Mutating a nanobody against an Anatilimnocola protein

The target was the gamma-butyrobetaine hydroxylase-like N-terminal domain-containing protein from Anatilimnocola, or possibly one domain of it.

Target sequence: MSADFATIPPQSVRRDHSAGVLHIAWHDGLAAAVKYPLVRVACSCARCVDEVTGKRLIDITDIDPLVIAQELQGVGSYAIRIQWSDGHNTGLYTWPQLRALSESSVA

Starting nanobody, numbered sequentially rather than by an antibody scheme: DVQLVESGGGLVQPGGSLRLSCAASESISGIPVLAWYRQGPGEQRELVAVINTYIGPQYADSVKGRFTISRDNAKNMVYLLMSNLRPEDTAVYYCNRRYYGPWGQGTQVTVSS

Backbone model:
């Protein structure tokens, strides 16, 4: 039951450039503010993750700490694409991935 | 739902090390986020460390650089390696999925000179 929240779109996804975070609210009441570099480093496209091994090709030290999500675009009913200020836009963020990011926020 | 059972707690001196274990009742390979929490005497339960399939481990500031979370999907285990322990690390430690399931009994860690 509770794991099913990641199979539908979140209640909202909102950019907050002054705080440098992506605000994500879920229908079960979870609300998270995820720093842009953490969202950026989580990209799962072929430039960021080796498709054969599944190992990540980038880490947080590769990411501009001031990176901004310039634009969010819905992709079907299953993901968003994010246009980043570093020029990266090749990755999709599925709802399960965004949920996992929301669940990893540490105070 | 998966059940998570904590073990490995004990009494240690300040500066000591301890490894906590969390045994899952079934496969954790499909669980993207697993975490360790702790609750000190008279305190609210707090998040200590998270391991995330997409971004790796994340730590509370109070333990960063001293604690290491890891997982072994083949053995259905989550670990917390604690180094340079301090009296303020004294707590019952819990392993859980974030925002899911009931809490286990936890494992007591006591850091005392």
């Amino acid at each position: 039951m509770s794991a099913d929240f990641a199979t539908i779109p979140p209640q909202s996804v909102r950019r907050d450039h002054s705080a440098g975070v992506l605000h994500i609210a879920w229908h079960d009441g979870l609300a998270a503010a995820v720093k842009y570099p953490l969202v950026r480093v989580a990209c799962s496209c072929a430039r960021c993750v080796d498709e054969v091994t599944g190992k990540r090709l980038i880490d947080i030290t590769d990411i501009d700490p001031l990176v901004i999500a310039q634009e969010l675009q819905g992709v079907g009913s299953y993901a968003i694409r994010i246009q980043w200020s570093d020029g990266h836009n090749t990755g999709l963020y599925t709802w399960p991935q965004l949920r996992a990011l929301s669940e990893s926020s540490v105070a | 739902d998966v059940q998570l059972v904590e073990s490995g707690g004990g009494l240690v001196q300040p500066g000591g090390s301890l490894r906590l274990s969390c045994a899952a009742s079934e496969s954790i390979s499909g669980i993207p986020v697993l975490a360790w929490y702790r609750q000190g005497p008279g305190e609210q339960r707090e998040l200590v460390a998270v391991i995330n399939t997409y971004i790796g481990p994340q730590y509370a500031d109070s333990v960063k650089g001293r604690f290491t979370i890891s997982r072994d999907n083949a053995k259905n285990m989550v670990y917390l390696l604690m180094s340079n322990l301090r009296p303020e690390d004294t707590a019952v430690y819990y392993c859980n999925r974030r925002y899911y399931g009931p809490w286990g009994q936890g494992t007591q860690v006591t850091v005392s000179s």

All structures and binding outcomes here were predicted by computation, and none was measured.

The first variant carried V50Q in CDR2 of the binder, where valine rested against S104 in a target helix. The calculation favored it, and it became the parent sequence. Glutamine kept the packing and added a hydrogen bond to the S104 backbone, which a valine side chain cannot make and which probably helped. Binder R98 and Y99 also gained hydrogen bonds to the backbones of target V106 and L30, respectively, while R98 lost its bond to the backbone of target E103.

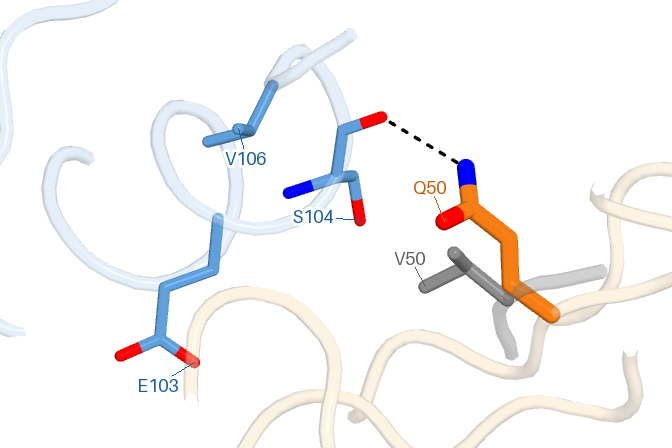
V50Q with target E103, S104 and V106, showing the old side chain in gray, the new one in orange and target residues in blue. The close-ups each come from a single predicted structure, whose polar contacts are dashed; only those that persist from model to model count as bonds in the text.

S29F put an aromatic ring in CDR1, replacing a serine that had no consistent contact with the target. This variant was strongly disfavored, and no reliable complex was predicted. The parent's contacts did not explain the result, although a bulky ring might have altered the loop's shape.

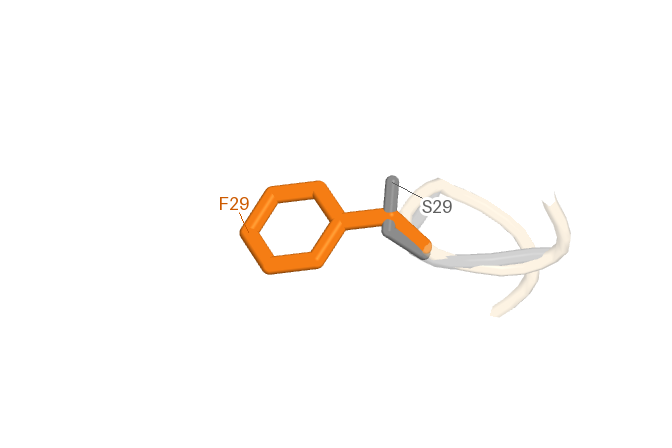
S29F superimposed on the parent's pose, with no target residue near enough to draw.

Q58M changed a CDR2 glutamine that only grazed target L38 and S104. It was favored by the calculation and joined V50Q in the parent sequence. Methionine touched the same residues just as lightly, but binder Q50 gained a further hydrogen bond to target S104, and binder I55 traded target L101 for L38. Binder Y100 lost a hydrogen bond to target D28. The benefit may have come indirectly, through the settling of neighboring residues.

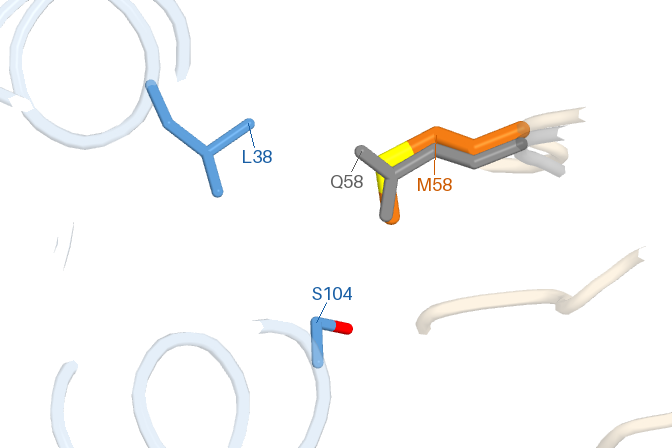
Q58M with target L38 and S104.

In I55R, arginine replaced a CDR2 isoleucine that lay against target L38 and A42. The calculation strongly disfavored the mutation and could not place the binder with confidence. Leucine and alanine offer a nonpolar surface, which probably could not compensate for stripping water from a charged group.

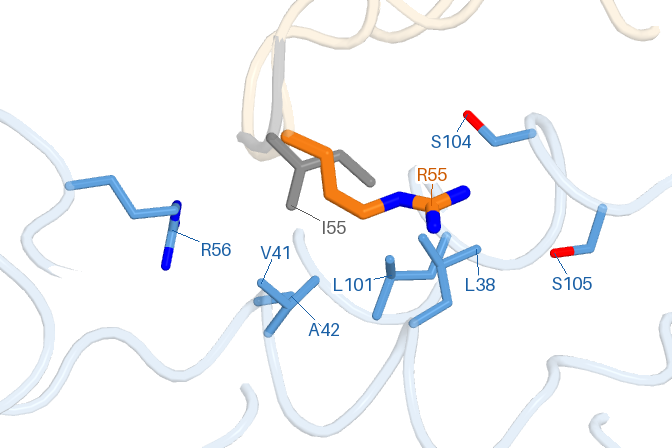
I55R overlaid on the parent's pose, with target residues including L38, V41, A42 and L101.

Binder N52, also in CDR2, hydrogen-bonded to target S104 and to the backbone of target A100. The N52V variant was heavily disfavored. No dependable pose emerged, plausibly because valine has no side-chain donor or acceptor to replace those of the amide.

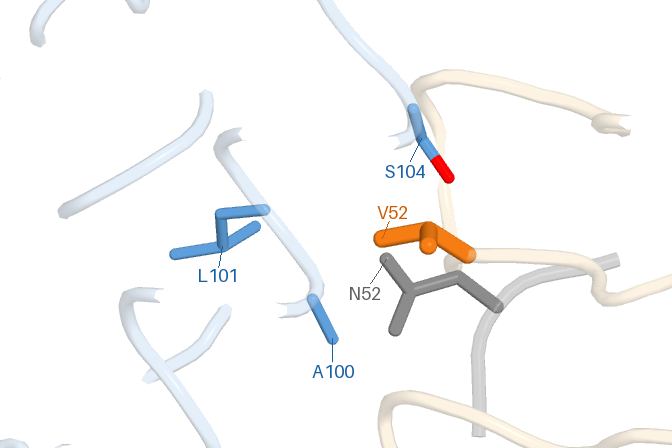
N52V with target A100, L101 and S104.

R98L changed a CDR3 arginine that packed against target E103 and V106 and hydrogen-bonded to the backbones of S104 and V106. The calculation disfavored it by a wide margin, leaving the binding mode uncertain. Leucine can supply nonpolar packing but cannot donate bonds to backbone carbonyls, and that was the likely cost.

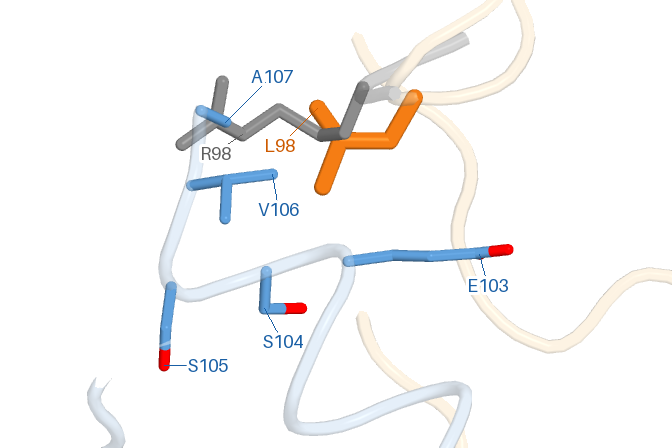
R98L beside target residues E103 through A107.

P32T replaced a CDR1 proline that sat against target A100 and E103. This variant was strongly disfavored. Threonine only brushed those residues, and target S104 lost both its packing with binder V33 and its backbone hydrogen bond with binder R98. A small polar side chain seemed to cover this part of the helix poorly, loosening nearby contacts as well.

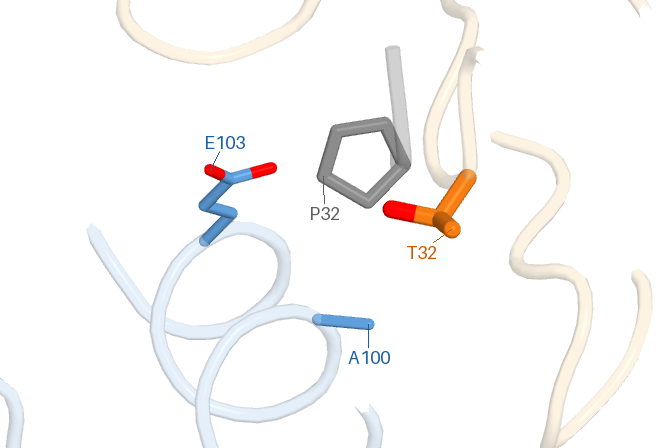
P32T with target A100 and E103.

Y100K exchanged a CDR3 tyrosine, which by then had no persistent target contact, for lysine. Favored by the calculation, it was carried forward in the parent sequence with V50Q and Q58M. The lysine made only glancing contact with target D28. Attraction between their opposite charges may have helped, but no salt bridge was evident.

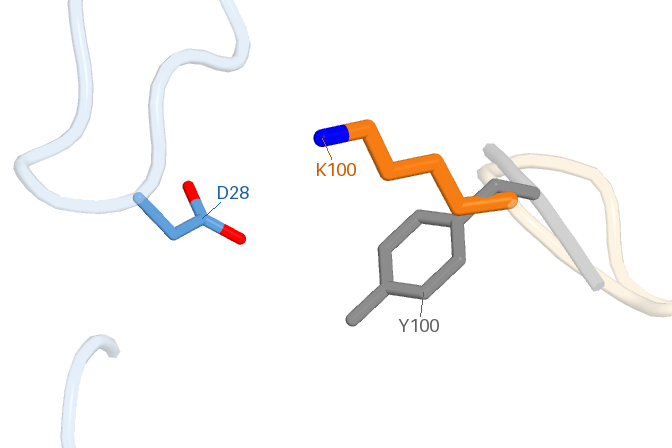
Y100K with target D28.

V33Q lengthened a CDR1 side chain that nestled against target A100, E103 and S104. The calculation strongly disfavored the change and gave no convincing complex. Compact, nonpolar valine probably fitted a space that glutamine could not. The same substitution had helped at binder position 50, so its value depended on the surroundings.

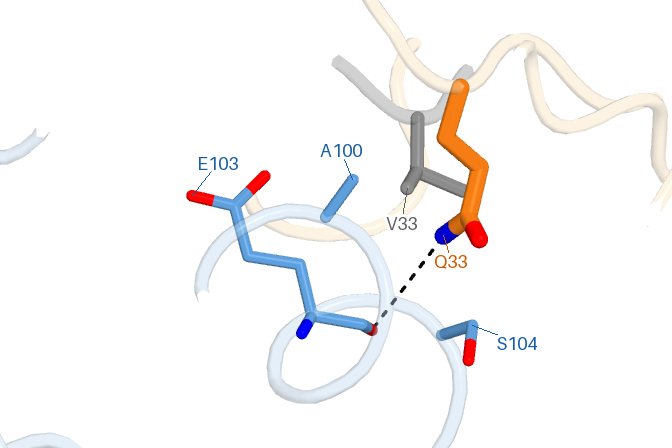
V33Q with target A100, E103 and S104.

N52D placed a carboxylate where the binder's amide bonded to target S104 and the A100 backbone. It was sharply disfavored, with no reliable pose. Aspartate is nearly the same shape as asparagine, so the likely problems were the missing hydrogen-bond donor and a negative charge facing a backbone carbonyl.

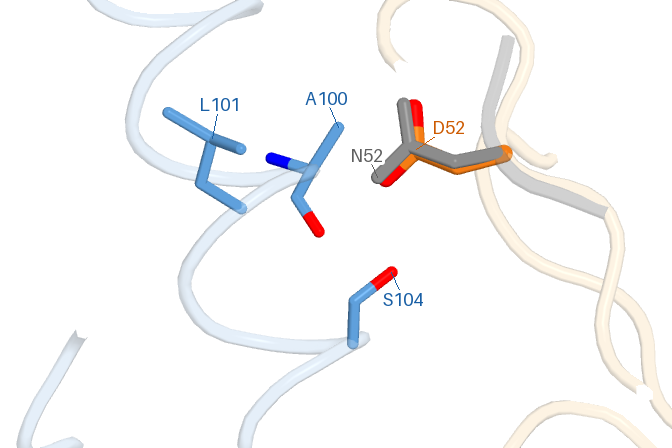
N52D superimposed on the parent's pose, with target A100, L101 and S104.

N52F substituted a large ring for the same asparagine linking target A100 and S104. This too was strongly disfavored by the calculation, and the binder's placement was unresolved. Phenylalanine could make neither hydrogen bond and may also have crowded the helix.

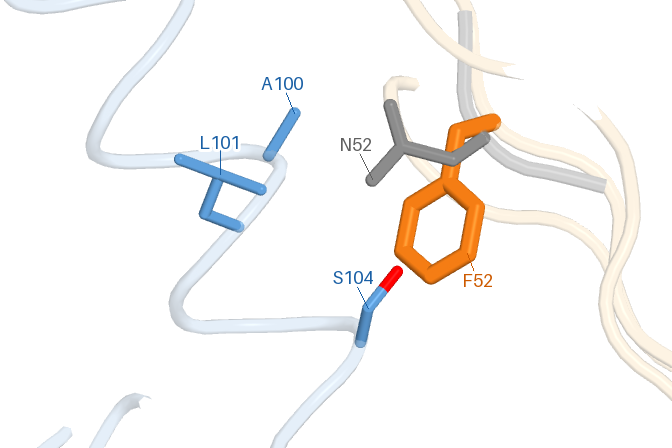
N52F laid over the parent's pose, with target A100, L101 and S104.

R98Y introduced tyrosine at the binder arginine that, in the current parent sequence, bonded to the backbones of target S104 and V106. The calculation heavily disfavored it and found no trustworthy arrangement of the chains. A hydroxyl on a rigid ring apparently could not stand in for arginine's flexible reach and multiple donors.

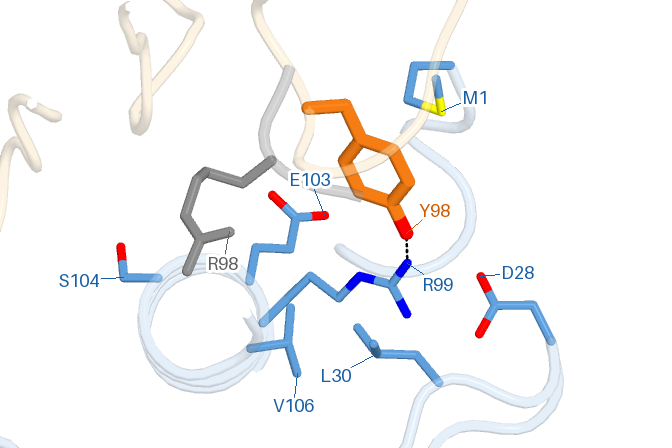
R98Y with target residues including L30, E103, S104 and V106.

P32L put leucine in place of the binder proline lying on target A100 and E103. The calculation was essentially indifferent, and the parent sequence kept proline. Leucine packed against target R99 and A100, while target S104 gained packing from binder R98 and lost it from binder V33. Set beside threonine, this suggested that nonpolar contact mattered more here than the proline ring itself.

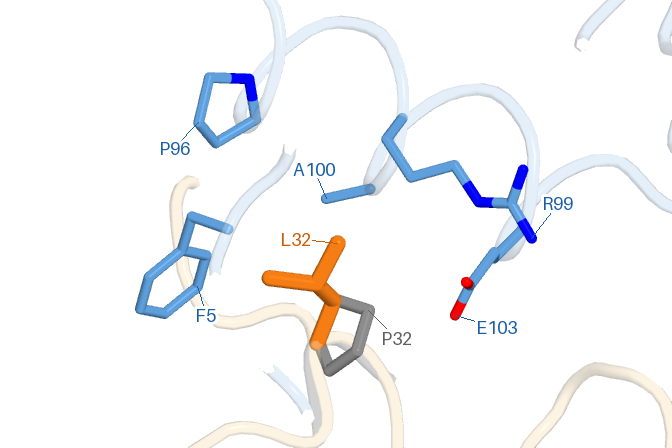
P32L with target residues including R99, A100 and E103.

With R98F, phenylalanine replaced the binder arginine that held the target backbone at S104 and V106. The variant was disfavored by a large margin and lacked a well-defined pose. Leucine, tyrosine and phenylalanine had all fared alike, pointing to a need for arginine's hydrogen bonding, and perhaps its charge, more than for bulk.

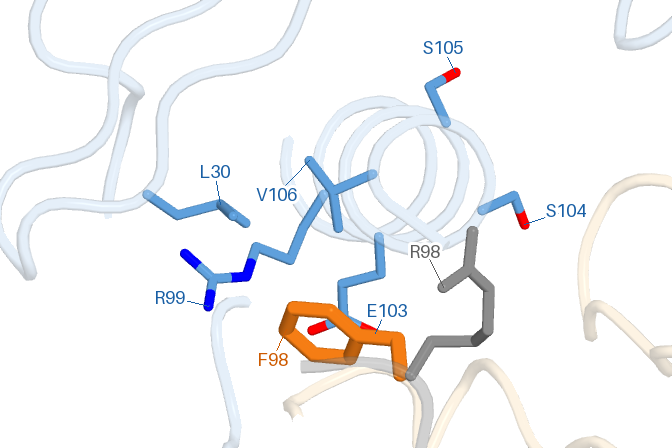
R98F with target residues including E103, S104, S105 and V106.

Y54E altered a CDR2 tyrosine that packed against target P96, Q97 and A100 while its backbone hydrogen-bonded to target R56. The calculation strongly disfavored it, and no complex could be modelled confidently. Glutamate probably failed to replace the broad surface that the ring laid against the helix.

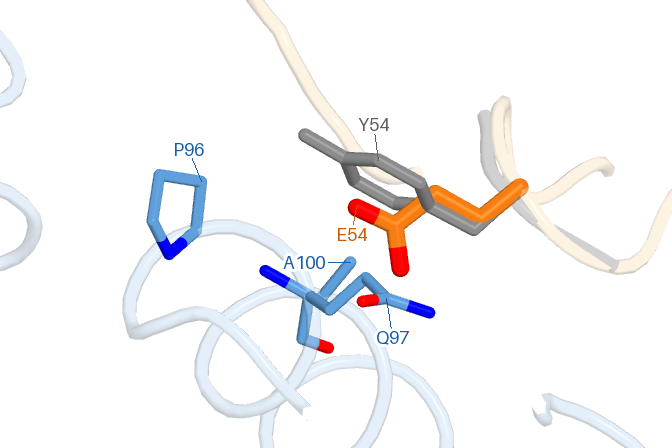
Y54E overlaid on the parent's pose, with target P96, Q97 and A100.

Y54S put a small hydroxyl-bearing residue in place of that same ring on target P96, Q97 and A100. It was also strongly disfavored. Serine retained the backbone hydrogen bond to target R56 but lost the packing, and binder Q50 lost its bond to the backbone of target S104. The R56 bond thus appeared insufficient without the ring's contacts.

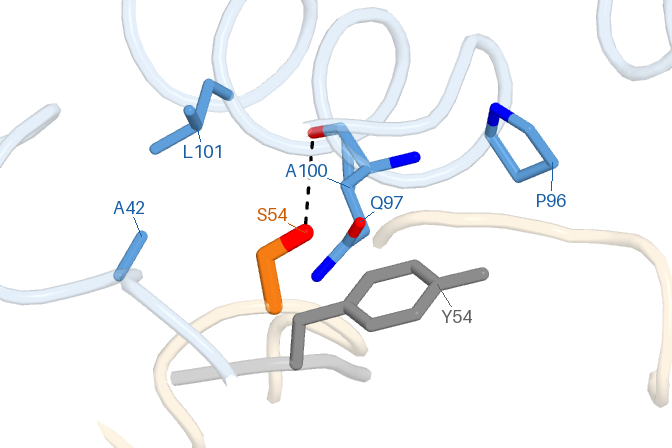
Y54S with target residues including P96, Q97 and A100.

The best design overall was V50Q/Q58M/Y100K. The calculation greatly favored it over the starting nanobody and predicted its interface with confidence.

Final sequence: DVQLVESGGGLVQPGGSLRLSCAASESISGIPVLAWYRQGPGEQRELVAQINTYIGPMYADSVKGRFTISRDNAKNMVYLLMSNLRPEDTAVYYCNRRYKGPWGQGTQVTVSS

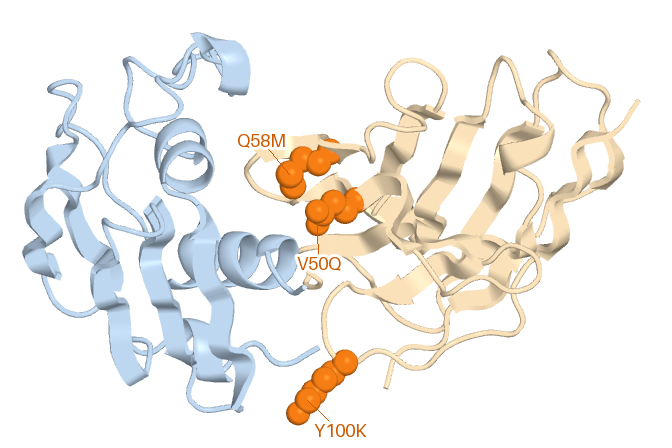
The whole final complex, with the target in pale blue, the binder in pale orange and the V50Q/Q58M/Y100K side chains as orange spheres.

Against this target, the predictions favored a binder that combined close packing with hydrogen bonds along the helical stretch from P96 to S105 and the adjoining V106. Binder Q50, N52 and R98 supplied donors to the target backbone at A100, S104 and V106. Around them, the preferred binder residues were nonpolar proline or leucine at 32, compact valine at 33, aromatic tyrosine at 54 and hydrophobic isoleucine at 55, facing target L38 and A42. Binder Y99 also contacted target L30 and E103, but was never varied. At the margins, methionine at binder position 58 and lysine at 100 were favored despite little direct contact.

The predictions argued against replacing binder N52 with an acidic or hydrophobic residue, or R98 with leucine or an aromatic one. They also disfavored removing the ring at 54, bringing polar or charged side chains into the packing positions 32, 33 and 55, and placing phenylalanine at 29.